# Designing a minibinder against BH2346

The target is BH2346, a protein from Bacillaceae, and the sequence used here may be a single domain of it. The binding site lies mostly on helices, with a few loop residues. The binder is a 68-residue miniprotein with two helices.

Target sequence: MDYSSKISSLTSEINQLNSVIREVSRNREELAHARYKLLNKKGDLASDARWIHEPENGHDQSRGVISSEHDDARNSIERAYADSPKQIQEMIDAIDQERNRLSREIDHKRASIASRRSRITALKAKQRLHDQKG

Starting binder: MPSESTRSRVERYKEKVDELIAALRAVLRALRRMTRSSSSSDDREAYRRFIRKVKRLILVLELFRSEV

Co-folded model of the target and the binder:
């Protein structure tokens, strides 16, 4: 009885699983880099937002009805500064969840490789026994 | 002469948003590469969902930029 075809098939599956693990690991690393960039920009915006709340010294429009247009513009920029970091944080959280999913996928594939290696070892032992019988 | 304080605050915001949008477009390029290189349909779908989220955030930031 010849087990070599099954051993070859399992070896090929292990090679495919290792290739996927390398791909997923690269992708997890790229998500970490993306997260770092977003965290830096969130910090930049949060730091700059403090200047938006300083009192206006723009006294050129002191008593005009036109003041309502300036209030609308100031309200718009205050909303933008307040909301932008929240939107960025939601993306960071989504990236963290995806990185965790990729880590679990790698762990599952490593377990699948270990199972296949065990089966190959058993089949090789059976092959040696059959070869001795002749 | 118009108030420099108000103009300066708007200009600083626009500059920061432009930098953020550029960083988000770099993230978008990375996600597109990960989608193309992925052999798993589940992974490709997850990256496409992220692409949609990044595009949505860019649109929201562009709206904020246009309103100031």
């Amino acid at each position: 009885m010849d087990y070599s075809s099954k051993i070859s098939s399992l070896t090929s599956e292990i090679n495919q699983l290792n290739s996927v693990i390398r791909e997923v690991s690269r992708n997890r690393e790229e998500l970490a880099h993306a997260r770092y960039k977003l965290l830096n920009k969130k910090g930049d915006l949060a730091s700059d937002a403090r200047w938006i709340h300083e009192p206006e010294n723009g006294h050129d429009q002191s008593r005009g009805v036109i003041s309502s247009e300036h209030d609308d513009a100031r309200n718009s920029i205050e909303r933008a500064y307040a909301d932008s970091p929240k939107q960025i944080q939601e993306m960071i959280d989504a990236i963290d969840q995806e990185r965790n999913r990729l880590s679990r996928e790698i762990d599952h594939k490593r377990a699948s490789i270990a199972s296949r290696r065990s089966r190959i070892t058993a089949l090789k032992a059976k092959q040696r026994l059959h070869d001795q019988k002749g | 002469m118009p108030s420099e304080s108000t103009r300066s605050r708007v200009e600083r915001y626009k500059e920061k948003v432009d930098e953020l949008i550029a960083a988000l477009r770099a993230v978008l390029r990375a996600l597109r590469r990960m989608t193309r290189s992925s052999s798993s349909s589940d992974d490709r779908e997850a990256y496409r969902r992220f692409i949609r989220k990044v595009k949505r955030l860019i649109l929201v930031l562009e709206l904020f930029r246009s309103e100031v």

The site combines nonpolar and aromatic target residues, including L38, L45, I77, Y81 and M91, with charged ones such as K41, D48, E56 and R101. All structures here, and every gain, loss or neutral effect, are computational estimates, not measurements.

Each trial is compared with the parent sequence, the best design up to that point. Substitutions always refer to the binder.

## The helix ends and the central patch

Trial 1. What does E67V do at the end of helix 2?

Result: Predicted affinity is lower. Binder E67 only grazes target S76, and the variant cannot be placed reliably on the target. So faint a contact does not explain the loss.

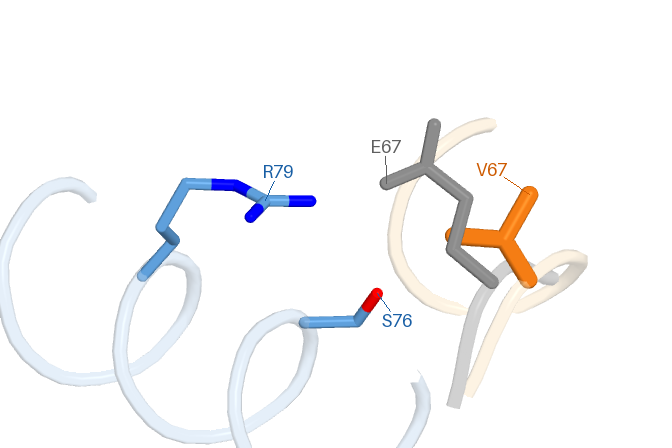
E67V, laid onto the parent's pose, is shown near target S76 and R79, with the old side chain gray, the new one orange and target residues blue. Here and below, any dashes link polar atoms that lie close in one sampled model; the text counts only contacts that most of the models share.

Trial 2. How does R9L/Y13F/S37A/F64Q compare with the parent sequence?

Result: It ranks far lower, and its position on the target is uncertain. In the parent, binder R9 forms a salt bridge with target E56, Y13 rests against target I77, A80 and Y81, and F64 meets target A80 and D83. Binder S37 makes little contact. The loss cannot be assigned to one substitution.

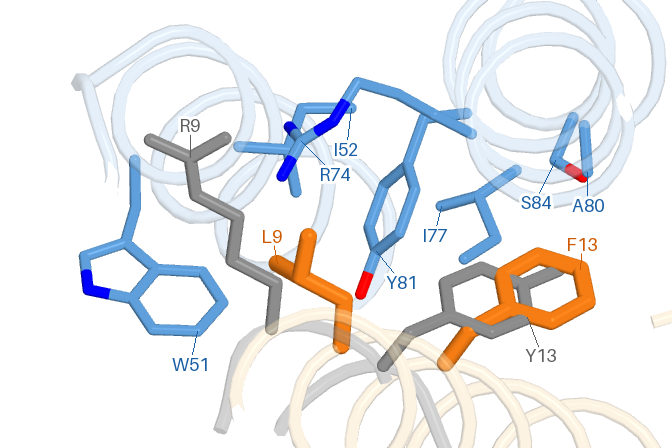
R9L and Y13F are shown with target W51, I52, R74, I77, A80 and Y81.

Trial 3. What follows from S3T/Y13F in helix 1?

Result: Predicted binding is much weaker, with no dependable bound model. Binder S3 only brushes target E56 and D60, whereas Y13 lies well within the interface. That makes removal of the tyrosine hydroxyl the likelier cause, although this pair does not isolate it.

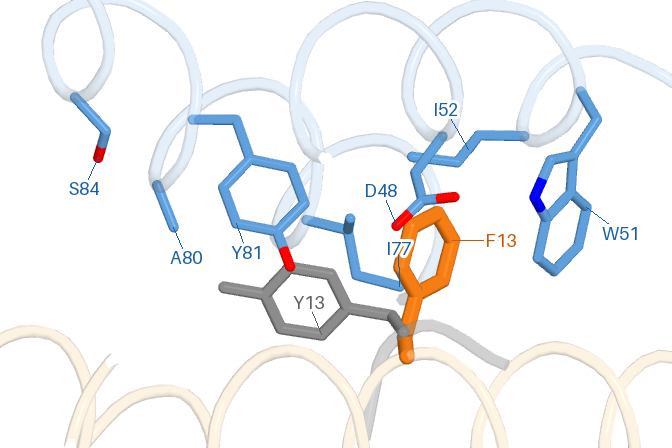
Y13F is shown among target I77, A80, Y81 and S84.

Trial 4. How does R9N/Y13F/D43Y/F64W fare?

Result: The predicted effect is strongly negative, and the binding mode is unresolved. The substitutions remove the charges that pair binder R9 with target E56 and binder D43 with target R101, and they alter the rings at 13 and 64. Any of these could contribute.

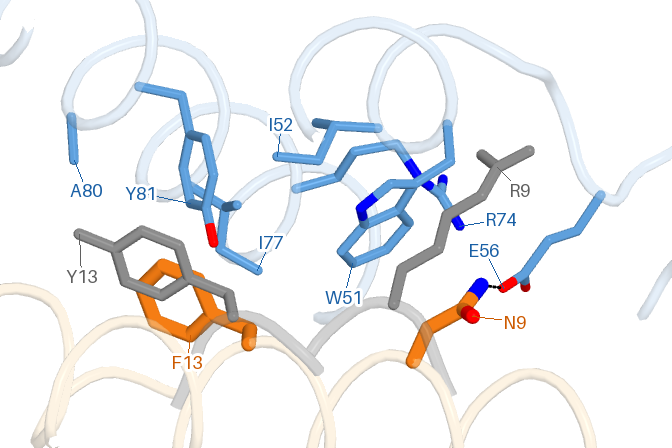
Y13F and R9N are shown with target E56, R74, I77, A80 and Y81.

Trial 5. What happens with T6D, early in helix 1?

Result: Predicted affinity is much lower. Binder T6 hydrogen-bonds to target E56, and aspartate would put a negative charge beside that carboxylate. Repulsion is plausible, but the variant's placement is too uncertain to confirm it.

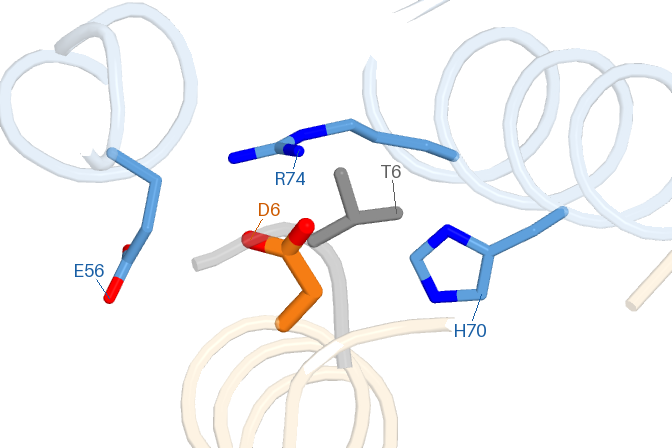
T6D is shown near target E56, H70 and R74.

Trial 6. What is the effect of A46K in helix 2?

Result: The variant ranks far lower and has no trustworthy docked structure. Binder A46 lies at the edge of contact with target R101. Lysine adds length and positive charge there, but the parent's slight contact does not establish why it costs so much. The starting design remains the parent sequence.

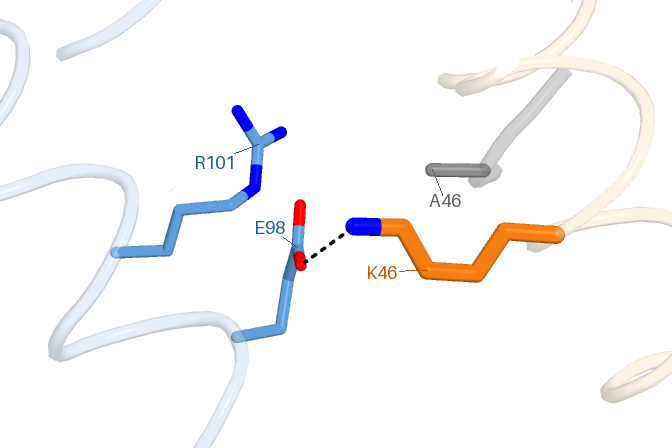
A46K is shown beside target E98 and R101.

## Helix 1, the acidic loop and the Y81 region

Trial 7. How does S5R/L31V affect the design?

Result: Predicted binding is much stronger. Binder S5 hardly reaches target E56, but R5 forms a salt bridge with target E54 and a hydrogen bond to the backbone of P55. Binder L31 has no steady contact, and V31 only skims target N27. Elsewhere, binder L24 gains contact with target M91, V27 with target L31, and M34 with target E23.

A long, positive side chain plausibly suits this acidic loop, although the two substitutions are not tested separately. Both are carried forward.

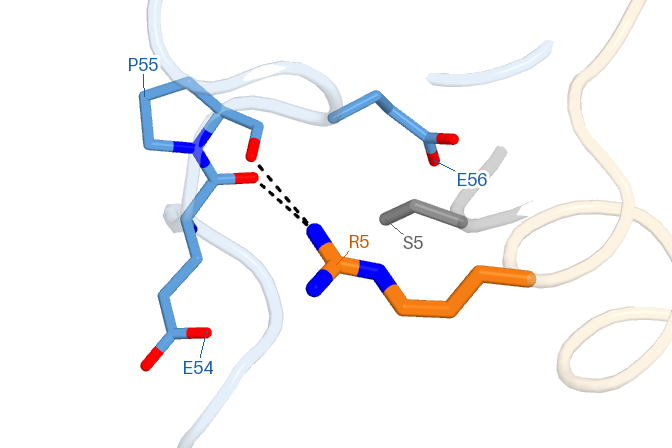
S5R is shown with target E54, P55 and E56.

Trial 8. What does Y13F do by itself?

Result: Predicted affinity is far lower. In this parent, binder Y13 touches target L45, I77, A80 and Y81 and hydrogen-bonds to S84. Phenylalanine keeps most of the packing but loses I77 and the hydrogen bond. Other contacts also go, including binder L24 with target M91 and binder Y47 with target E105.

The hydroxyl appears to fix the ring in place and help seat the whole binder. Its absence may also account for trials 2 to 4.

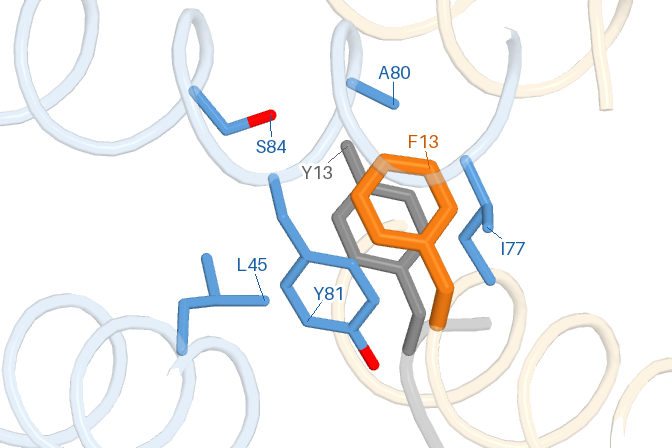
Y13F is shown with target L45, I77, A80, Y81 and S84.

Trial 9. What about K16Y, one helical turn further along?

Result: The predicted effect is positive. Binder K16 lies against target K41, D44 and L45 and forms a salt bridge with D48. Tyrosine keeps those neighbors, replacing the salt bridge with a hydrogen bond and ring contact to D48. Binder Y47 also gains contact with target R101.

The ring probably covers this patch better while still offering the aspartate a polar partner. K16Y joins the parent sequence.

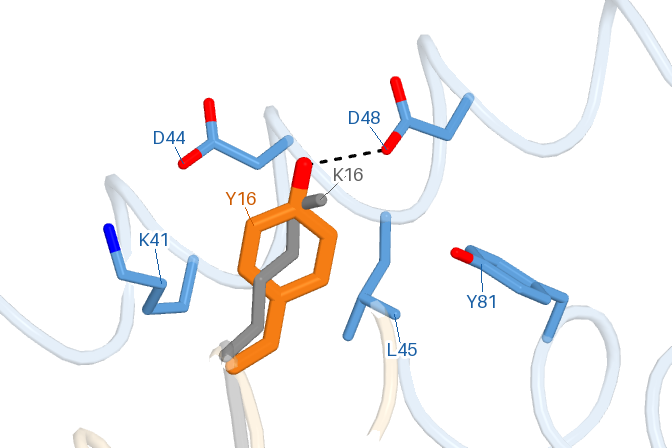
K16Y is shown with target K41, D44, L45 and D48.

## Helix 2 and the D48 patch

Trial 10. How does A46R/F64Q in helix 2 compare?

Result: Predicted affinity is about the same. Like the alanine it replaces, binder R46 touches target R101. It adds a salt bridge to target E98 but brings like charges close at R101. Binder Q64 trades the phenylalanine's contact with target D83 for a hydrogen bond to S84.

Gains and losses may cancel, and neither substitution is kept. Since arginine is tolerated in this setting, charge alone is a poor explanation for trial 6.

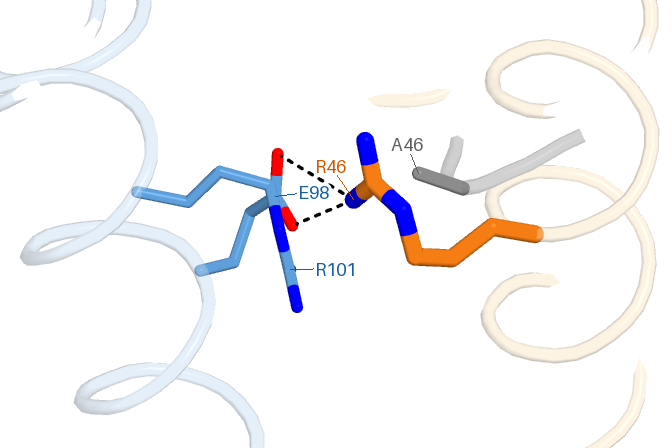
A46R is shown with target E98 and R101.

Trial 11. What does E67A change?

Result: The predicted effect is neutral, and the parent stays. Binder residue 67 hydrogen-bonds to target S76 through its backbone, which alanine can do too. The glutamate side chain seems dispensable here. The earlier loss with valine might reflect its branched shape, which suits helices less well, though that trial had a different parent.

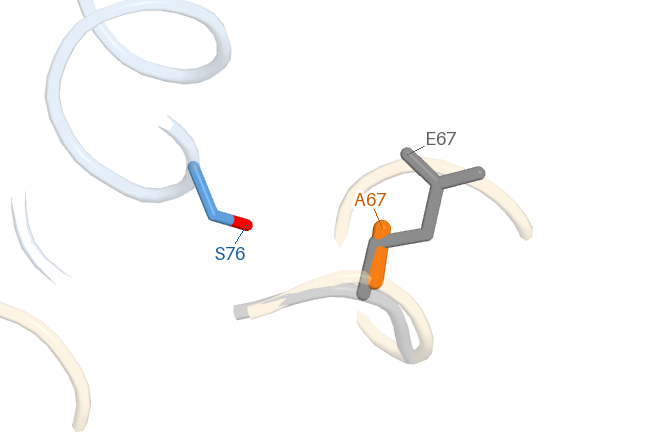
E67A is shown beside target S76.

Trial 12. What is the outcome of Y16R/Y47A?

Result: Predicted binding is weaker. Binder R16 forms salt bridges with target D44 and D48 but also approaches positively charged K41. Binder A47 gives up the tyrosine's packing against target R101 and L102 and its hydrogen bond to E105. The new salt bridges apparently do not offset the rest, and either substitution could be responsible.

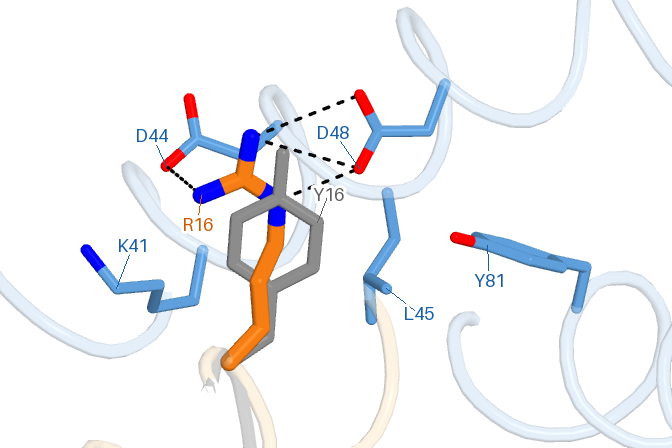
Y16R is shown with target K41, D44, L45 and D48.

## The amino terminus and the helical faces

Trial 13. What does P2M do in the binder's opening loop?

Result: Predicted binding is essentially unchanged. Proline and methionine both rest against target A73, so the longer side chain seems to add nothing at this edge. It is not retained.

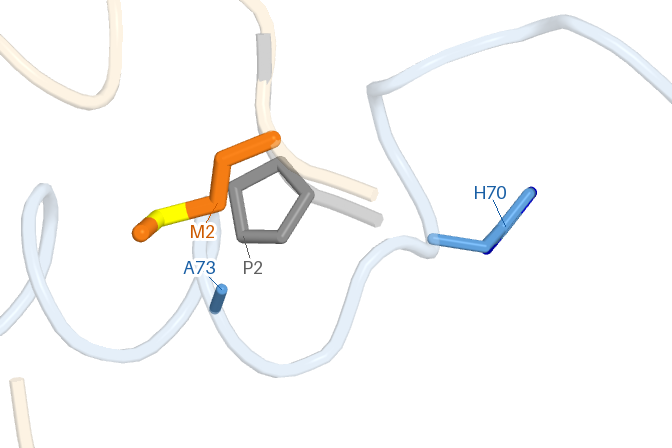
P2M is shown near target H70 and A73.

Trial 14. How does M1G/S3T/R9L/A30T perform?

Result: It ranks higher. Binder R9 touches target I52 and hydrogen-bonds to the backbone of W51. L9 loses that bond but nestles among target D48, W51, I52 and Y81, keeping a backbone hydrogen bond to Y81. Where binder A30 makes little contact, T30 meets target N27 and L31 and hydrogen-bonds to E30. Binder G1 and T3 give up hydrogen bonds to target H70 and E56, respectively.

Leucine in a largely nonpolar pocket and threonine at a polar edge are both plausible contributors, but neither is isolated. All four substitutions are carried forward.

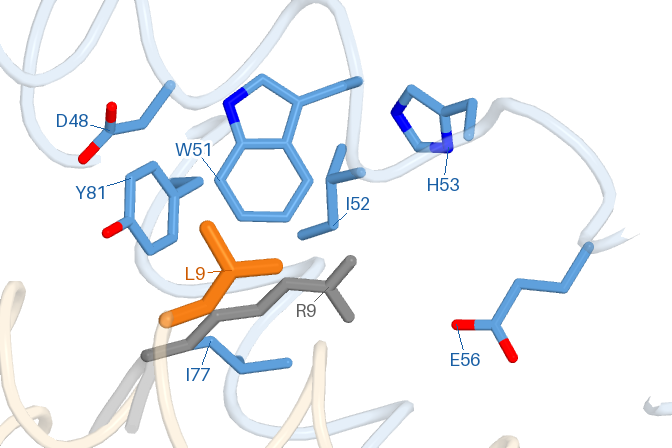
R9L is shown among target D48, W51, I52 and Y81.

Trial 15. What difference does R5K make?

Result: Predicted affinity is comparable, so arginine stays. In this parent, binder R5 forms a salt bridge with target E56 and hydrogen-bonds to the backbones of W51 and E54. Lysine keeps those hydrogen bonds and adds one to the backbone of target I52, but it loses the salt bridge and nears positive R74. Either donor seems able to engage the loop.

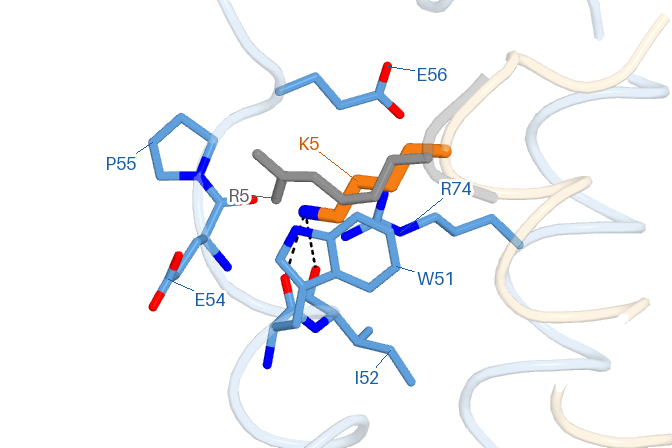
R5K is shown with target W51, I52, E54, E56 and R74.

Trial 16. What comes of R12L/Y13L/Y16F/F50Y?

Result: The predicted effect is strongly negative, and no bound arrangement is reliable. The substitutions remove the groups that link binder R12 and Y16 to target D48, and binder Y13 to target S84. They also add a hydroxyl to binder F50, which lies against target M91, A94, I95 and E98. Trial 8 makes position 13 a suspect, but the others may contribute.

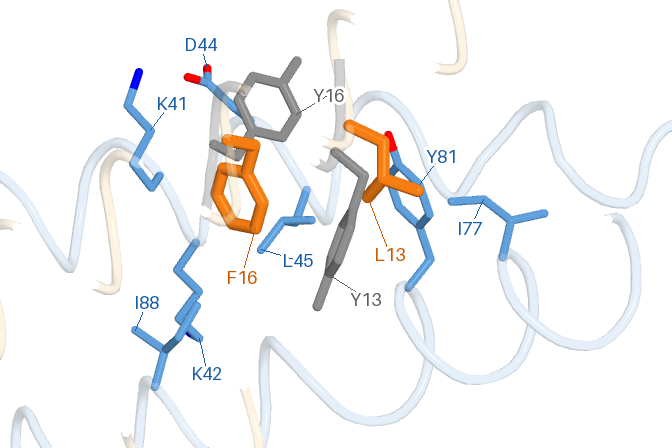
Y16F and Y13L, laid onto the parent's pose, are shown with target K41, D44, L45, I77 and Y81.

Trial 17. How does P2M/V10A/Y16H/F50L rank?

Result: It ranks about level with the parent, which is retained. Binder H16 keeps the hydrogen bond to target D48 and adds one to K41, suggesting that another polar ring can serve here. Binder A10 still touches target I77, and M2 reaches target R74. Binder L50 makes only faint contact with the patch that phenylalanine covers, a loss that is either modest or offset elsewhere.

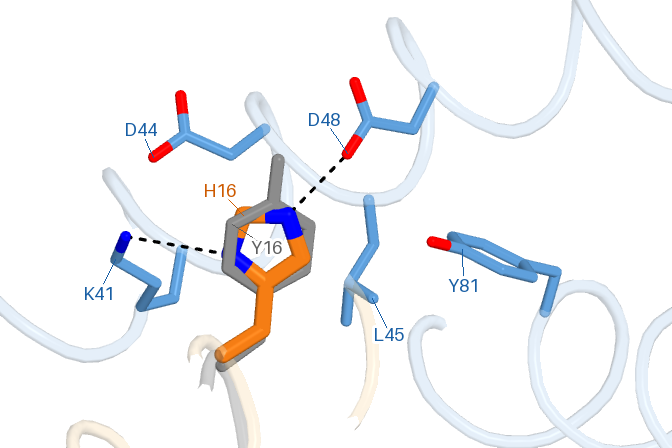
Y16H is shown with target K41, D44, L45 and D48.

Trial 18. What is the effect of R5L/Y47W?

Result: Predicted binding is little changed, and neither substitution is kept. Binder L5 loses the arginine's salt bridge and hydrogen bonds to the target loop. Binder W47 hydrogen-bonds to target E98, which Y47 only grazes in this parent. One change may compensate for the other, or this parent may depend little on R5.

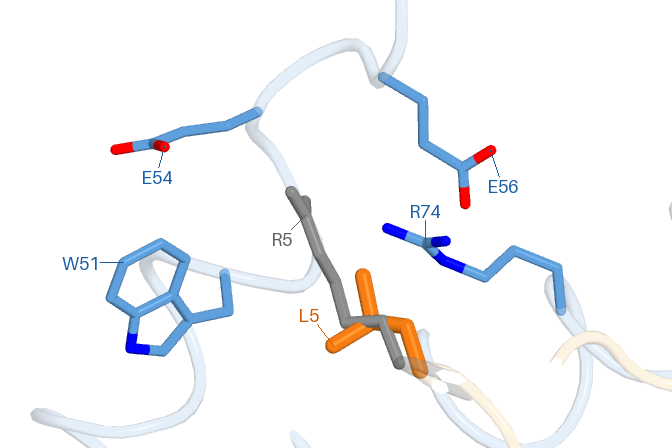
R5L is shown with target W51, E54, E56 and R74.

## The whole interface

The best design comes from trial 14 and carries M1G/S3T/S5R/R9L/K16Y/A30T/L31V. It ranks far higher than the starting binder, and its interface is modelled with confidence.

Final binder: GPTERTRSLVERYKEYVDELIAALRAVLRTVRRMTRSSSSSDDREAYRRFIRKVKRLILVLELFRSEV

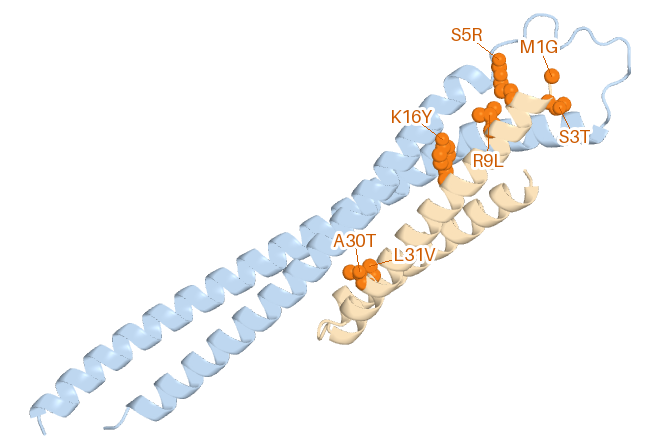
The final complex is shown with the target pale blue, the binder pale orange and side chains that differ from the start as orange spheres.

The predictions most clearly favor tyrosine at binder position 13, with its ring among target L45, I77, A80 and Y81 and its hydroxyl reaching S84. At position 16 they favor a ring that can hydrogen-bond to target D48: tyrosine, or possibly histidine. Support for arginine or lysine at 5 beside the acidic loop, leucine at 9 near target W51 and I52, and threonine at 30 near target E30 is less direct, because the gains come from combined substitutions.

Nonpolar binder residues L20, L24, V27, F50, V54 and L57 cover the target surface formed by L31, L38, I88, M91 and I95. Binder R12, E19, R33 and D43 pair with target D48, K41, E30 and R101, respectively. These roles rest mainly on modelled contacts.

Above all, the predictions argue against removing the Y13 hydroxyl. In the starting design they also disfavor aspartate at 6 beside target E56, lysine at 46 and valine at 67. Overall, they favor close packing combined with well-placed hydrogen bonds, while extra salt bridges do not reliably raise predicted affinity.